Substitutions in a minibinder against EIIAB-Man

The starting design is a 65-residue minibinder with three helices and two strands, modelled against EIIAB-Man from Bacillota. Nothing here is measured in a lab: structures and outcomes are all computed predictions.

Target sequence: MENKVGILLASHGQYCLGAKDSLEMIIGPCDHLLCVSITPQMNNEEARQQMKRAYESLHQQCDEVLIFTDLLCGTPNNVAVRLMMDEEDITVMTGYNLVILVELVNRRNTTAMKVCELIEDSKEILASSLRIMNKRGEM

Starting design: SFSEEFADAFEAGEPDNNPAKAREFQRKASILGDFMVIRKDPETGEPALASPLSEEEADRILAAN

The binder's first strand pairs with a target strand, with backbone hydrogen bonds from Met36 to target Thr94 and from Ile38 to target Val92. Phe35 and Val37 both lie against target Met93. The binder's first two helices gather around the target's Leu71–Cys73 loop, while Phe10, Asp16, Lys40 and Pro47 meet a helical stretch of the target from Asn78 to Met85. Each variant is made from the working design, meaning the best so far, and is compared with it. All substitutions are in the binder.

Variant 1. Phe25Tyr and Met36Leu change a helix 2 ring resting on target Cys73 and the strand residue paired with target Thr94. The variant ranks worse. It has no reliable pose, so neither the added hydroxyl nor the branched side chain can be singled out as the cause.

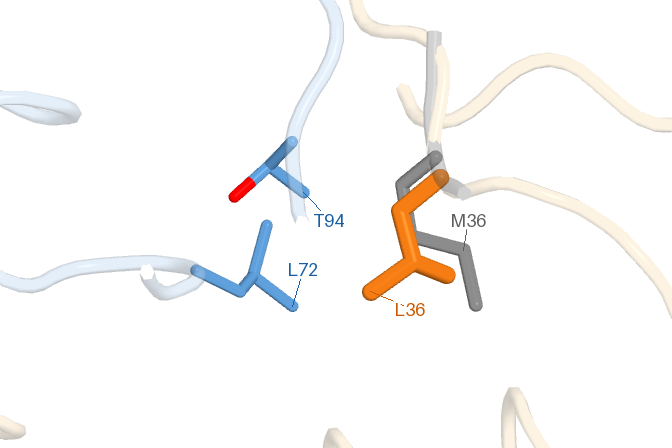
Met36Leu, with the old side chain in gray, the new one in orange, and target Leu72 and Thr94 in blue. Dashes in these pictures mark polar contacts in a single prediction; the description keeps to bonds found in a majority of the models.

Variant 2. Gln26Ile replaces a helix 2 residue that touches target Leu71 and hydrogen-bonds to the backbone of target Leu72. Phe35Val shrinks a loop residue lying against target Met93, Lys123 and Leu126. Together they are predicted to be damaging, and the binder's placement becomes uncertain. Isoleucine cannot make a side-chain hydrogen bond and valine may be too short, so either could contribute.

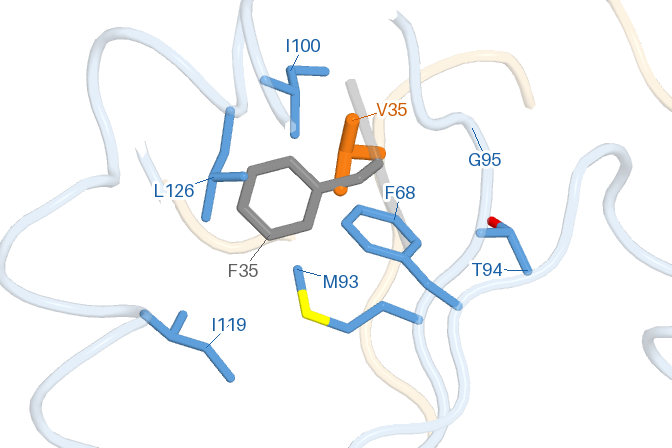
Phe35Val among target Phe68, Met93, Ile100 and Leu126.

Variant 3. Gln26Arg and Phe35Tyr alter the same two sites, and Ile38Asn replaces a strand side chain seated among target Val81, Met84 and Val92. This combination ranks far worse, with no dependable pose. A polar amide in that hydrophobic patch is a plausible cost, though its effect is not separated from the others.

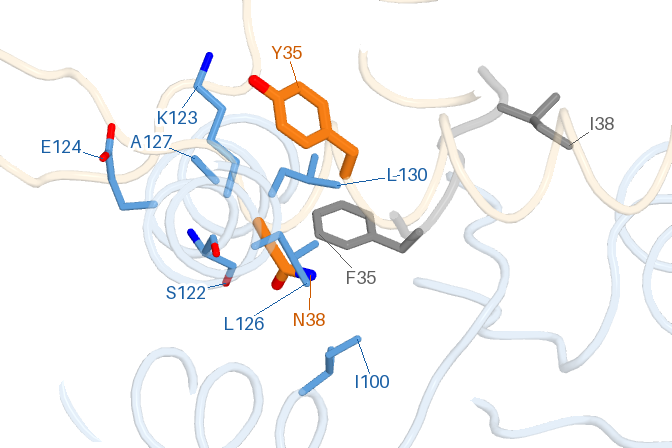
Phe35Tyr and Ile38Asn laid onto the earlier design's pose, with target Ile100, Lys123, Leu126 and Leu130.

Variant 4. Met36Lys puts a positive charge opposite target Thr94, and Ala64Glu changes a helix 3 residue that has no steady contact with the target. The prediction is that the pair is damaging. No clear binding mode emerges. Lys36 is the likelier cause, but only because it sits at the interface.

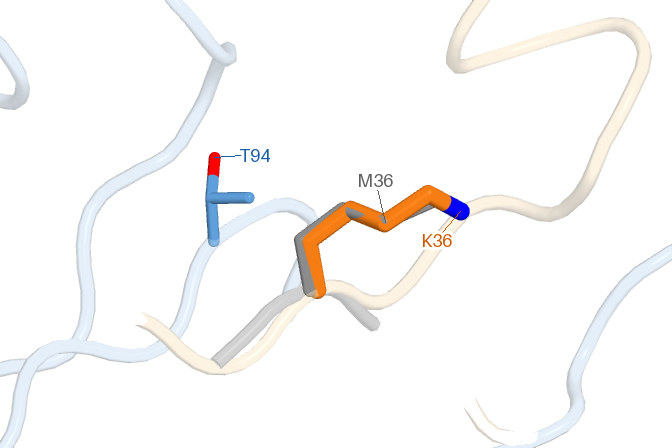
Met36Lys beside target Thr94.

Variant 5. Gln26Ile, beside target Leu71 and Leu72, now comes with Glu46Tyr, at a strand 2 position that grazes target Met85. The result ranks worse and cannot be placed with confidence. Its overlap with variant 2 suggests that the glutamine's hydrogen bond matters.

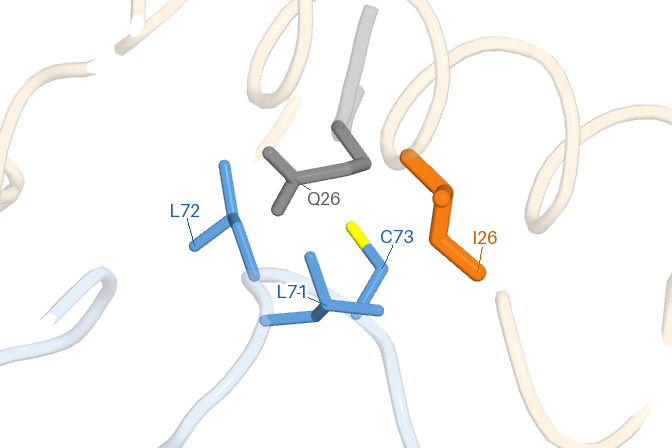
Gln26Ile next to target Leu71, Leu72 and Cys73.

Variant 6. Phe6Thr removes a helix 1 ring from target Leu72 and Cys73, while Val37Lys replaces a strand residue touching target Met93 and Ile119. The two are predicted to be severely damaging. The pose is unresolved, perhaps because two hydrophobic contacts are disturbed at once, one by a small polar group and one by a charge.

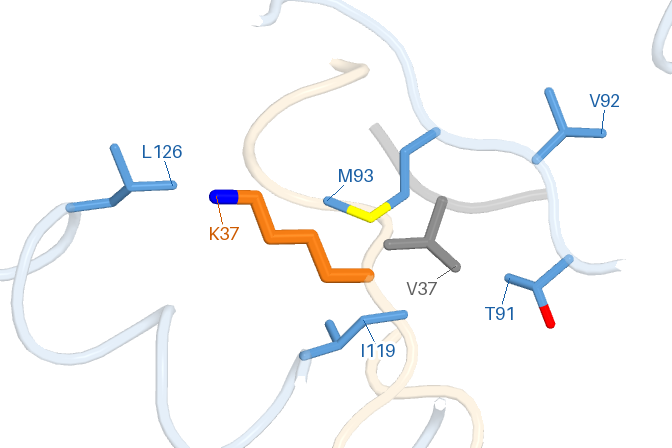
Val37Lys laid onto the earlier design's pose, near target Thr91, Met93 and Ile119.

Variant 7. Phe35Leu alone replaces the ring that meets target Met93, Lys123 and Leu126. It ranks better and becomes the working design. Leu35 keeps target Met93 and Leu126 and gives up Lys123. The site may suit a medium-sized aliphatic side chain more than a rigid ring, which is compatible with the earlier valine and tyrosine variants.

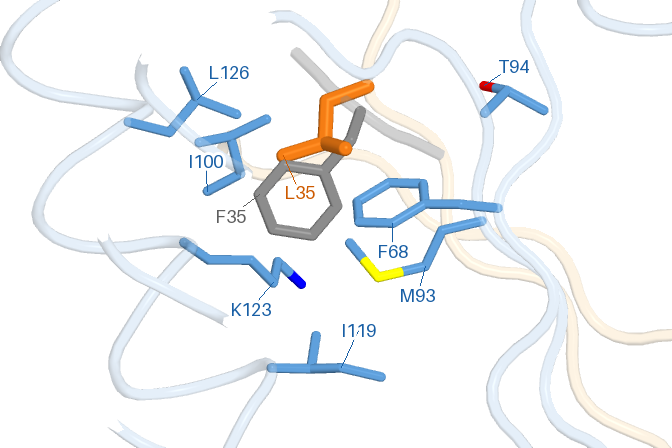
Phe35Leu with target Phe68, Met93, Lys123 and Leu126.

Variant 8. Phe10Ser changes a helix 1 residue that lies on target Val81 and Arg82 and hydrogen-bonds to that arginine through its backbone. This single substitution ranks far worse and leaves no trustworthy pose. Serine is too small and polar to cover the same surface, so the ring probably anchors the binder on the target helix.

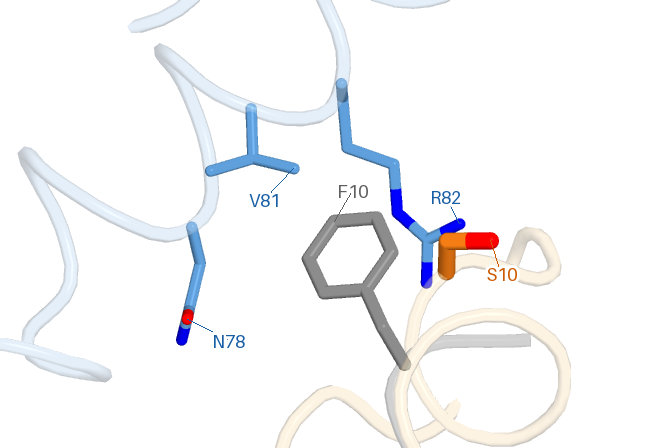
Phe10Ser laid onto the earlier design's pose, with target Asn78, Val81 and Arg82.

Variant 9. Pro52Phe and Leu53Tyr change neighbouring loop residues: the proline just reaches target Lys123 and Ala127, and the leucine rests on target Arg131. The pair is predicted to be advantageous, and both are carried forward. Phe52 settles against target Lys123, Leu126 and Ala127, whereas Tyr53 only brushes Arg131. The added hydrophobic packing is a plausible reason, although neither substitution is tested alone.

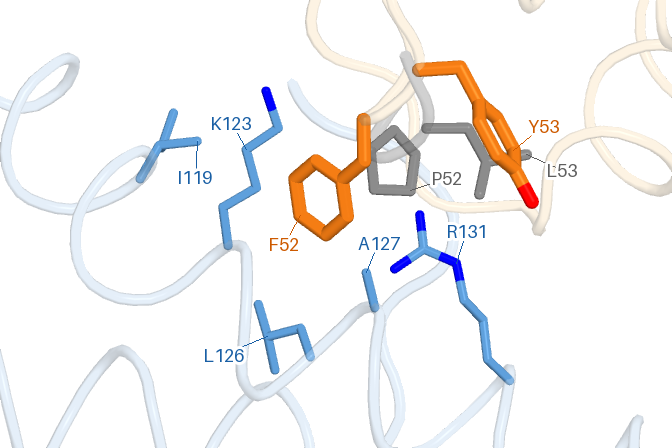
Pro52Phe and Leu53Tyr with target Lys123, Leu126, Ala127 and Arg131.

Variant 10. Asp34Glu lengthens a loop residue whose backbone hydrogen-bonds to target Thr94. Arg39Ala trims a strand residue in light contact with target Met84, Thr91 and Cys116. The changes are predicted to be tolerated, ranking about the same, and the working design stays as it is. Glu34 keeps the backbone bond and Ala39 still grazes target Met84, so neither original side chain appears essential.

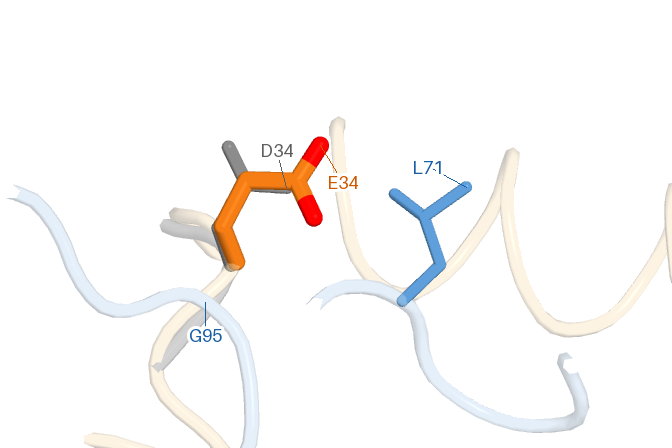
Asp34Glu near target Leu71 and Gly95.

Variant 11. Ala22Asn in helix 2 and Leu49Tyr in strand 2 enlarge residues that touch target Cys73 and Leu72, respectively. The variant ranks far worse, and the binder shifts. Asn22 has no steady contact, and Tyr49 only skims target Leu72 and Val81. Binder Glu14 picks up target His12 and Gly74, but Pro15 leaves target Cys73 and Asp16 loses its hydrogen bond to target Asn78. There may be too little room around the target loop for these larger, more polar groups.

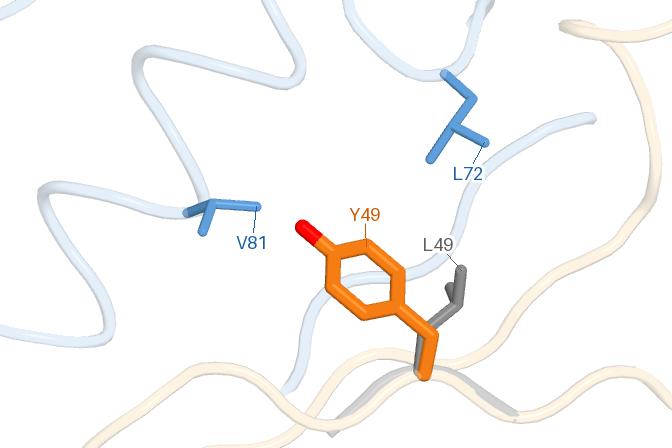
Leu49Tyr with target Leu72 and Val81.

Variant 12. Pro15Met changes a loop contact with target Cys73, Gln26Ile removes the amide beside target Leu72, and Gly45Leu adds a strand 2 side chain at the edge of target Met85. The set ranks worse. Met15 and Leu45 keep their predecessors' contacts, and Ile26 touches target Leu71 and Cys73 without the hydrogen bond. Lys40 gains a bond to the backbone of target Glu87, but Phe6 loses target Cys73, and Phe25 and Ala29 lose target Leu72. A looser fit around the target loop seems the likely cost.

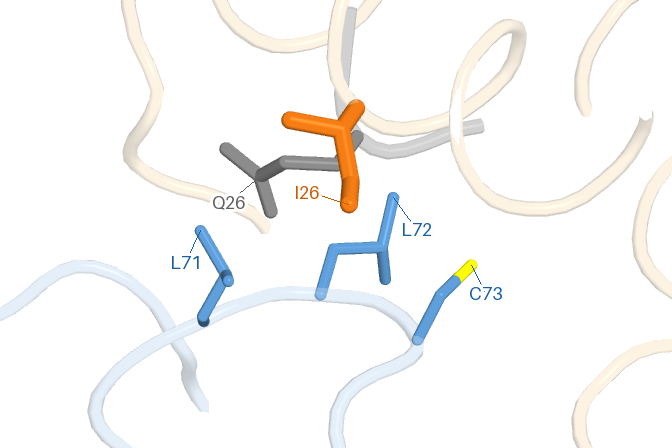
Gln26Ile against the target's Leu71, Leu72 and Cys73.

Variant 13. Ile38Glu puts an acid at the position facing target Val81, Met84 and Val92. Lys40Leu replaces a strand residue that lies along target Met84 and Met85 and hydrogen-bonds to the latter's backbone, and Glu46Phe alters a marginal contact with that same methionine. The combination is predicted to be highly damaging, with no settled pose. Burying a charge at position 38 and losing the lysine's bond could both contribute.

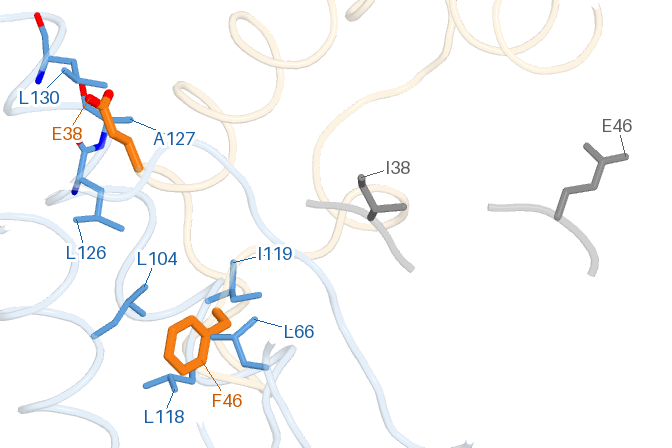
Ile38Glu and Glu46Phe laid onto the earlier design's pose, with target Leu104, Ile119, Leu126 and Leu130.

Variant 14. Gln26Met, Asp34Phe and Lys40Glu change residues that hydrogen-bond to target Leu72, Thr94 and Met85, respectively. The variant ranks far worse, and its placement is unreliable. Neither methionine nor glutamate can donate a side-chain hydrogen bond to a backbone carbonyl, which may account for part of the loss.

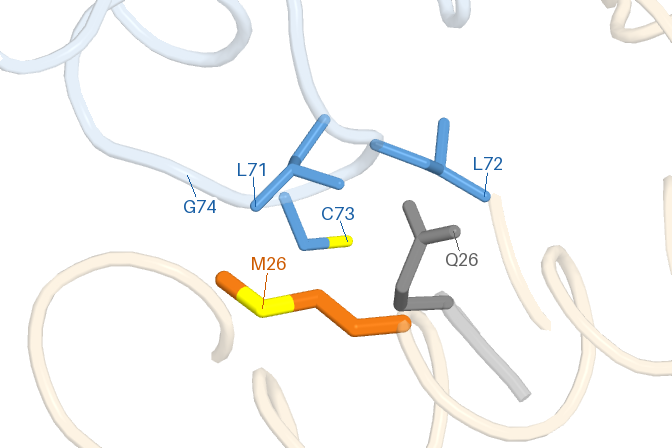
Gln26Met beside target Leu71, Leu72, Cys73 and Gly74.

Variant 15. Met36Phe changes a residue that, in the working design, both pairs with target Thr94 and packs against it. On its own it is predicted to be damaging. The backbone bonds survive, but the packing goes, and binder Phe25 loses target Leu72. Given the leucine and lysine variants, this position may prefer a side chain that is flexible, unbranched and uncharged.

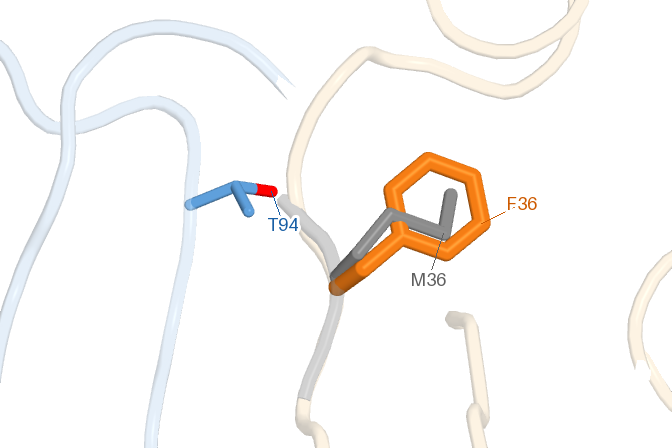
Met36Phe opposite target Thr94.

Variant 16. Asp34Gly removes the side chain of the loop residue bonded to target Thr94, and Ala50Ser changes a strand 2 residue with no steady target contact. The pair ranks better and joins the working design. Gly34 lightly touches target Thr94 and Gly95, Ser50 just reaches target Lys123, and Met36 loses its packing against target Thr94. These contacts do not explain the gain, though glycine might relieve strain in the loop.

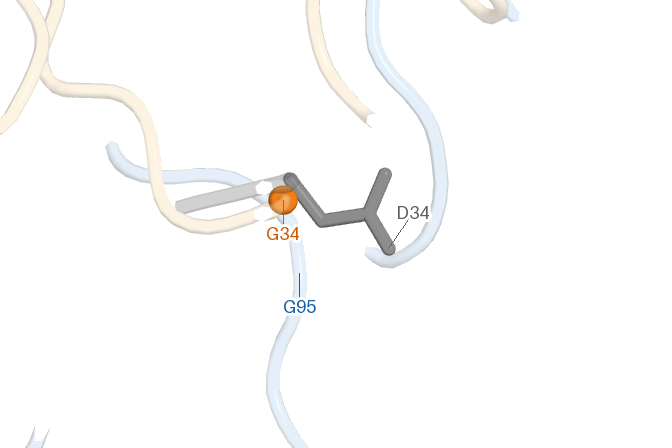
Asp34Gly next to target Gly95.

Variant 17. Phe6Tyr adds a hydroxyl to the ring on target Leu72 and Cys73. Lys21Val changes a helix 2 residue without steady target contact, and Glu46Arg reverses a charge at the fringe of target Met85. Predicted to be advantageous, all three are kept. Tyr6 retains only target Cys73, Val21 stays clear, and Arg46 remains marginal. Phe10 regains its backbone bond to target Arg82 and Met36 its packing against target Thr94, while Pro47 loses target Val81. The benefit may be indirect and cannot be assigned to one substitution.

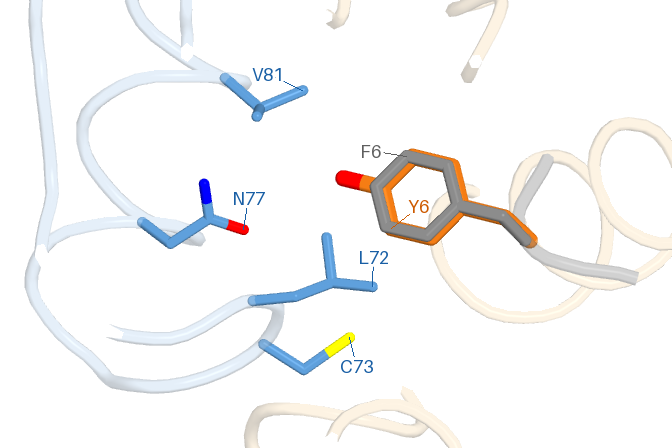
Phe6Tyr with target Leu72, Cys73, Asn77 and Val81.

Variant 17 is the best design overall. It ranks far better than the start and has a confidently predicted interface. It carries Phe6Tyr, Lys21Val, Asp34Gly, Phe35Leu, Glu46Arg, Ala50Ser, Pro52Phe and Leu53Tyr.

Final design: SFSEEYADAFEAGEPDNNPAVAREFQRKASILGGLMVIRKDPETGRPALSSFYSEEEADRILAAN

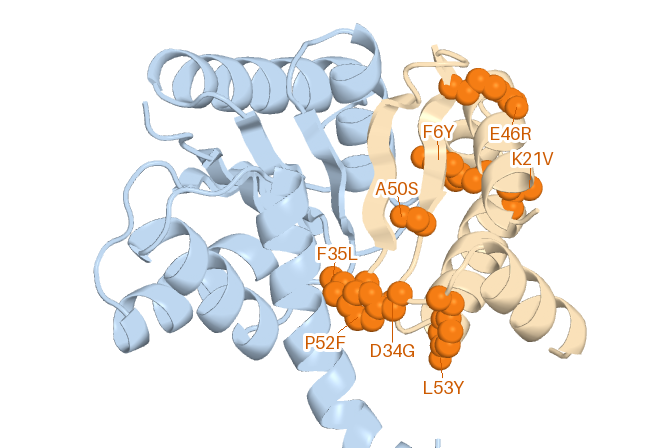
The whole final complex, with the target in pale blue, the binder in pale orange, and side chains that differ from the start as orange spheres.

Against this target, the predictions favor a binder strand paired with target Val92 and Thr94 and supported by hydrophobic side chains. Single substitutions support leucine over phenylalanine at position 35, which ends up among target Phe68, Met93 and Ile100, and methionine over phenylalanine at 36. Combined substitutions suggest keeping Val37 and Ile38 nonpolar and placing a ring at 52 against target Lys123 and Leu126.

On the target helix, the predictions favor a large hydrophobic residue at binder position 10, covering target Val81, Arg82 and Met85. Nearby, binder Asp16 is modelled with hydrogen bonds to target Asn44 and Asn78 and a salt bridge to target Arg82, although it is never varied. Gln26 and Lys40 supply hydrogen bonds to the target backbone, and every variant replacing either ranks lower, always alongside other changes. Binder Tyr6, Pro15, Ala22, Phe25, Ala29 and Leu49 enclose target Leu72 and Cys73.

The predictions argue against a small polar residue at 10 and, less directly, against charged or polar groups at 37 and 38 or added bulk at 22 and 49 together. Binder positions 21, 34, 39, 46 and 50 appear to leave more room for change.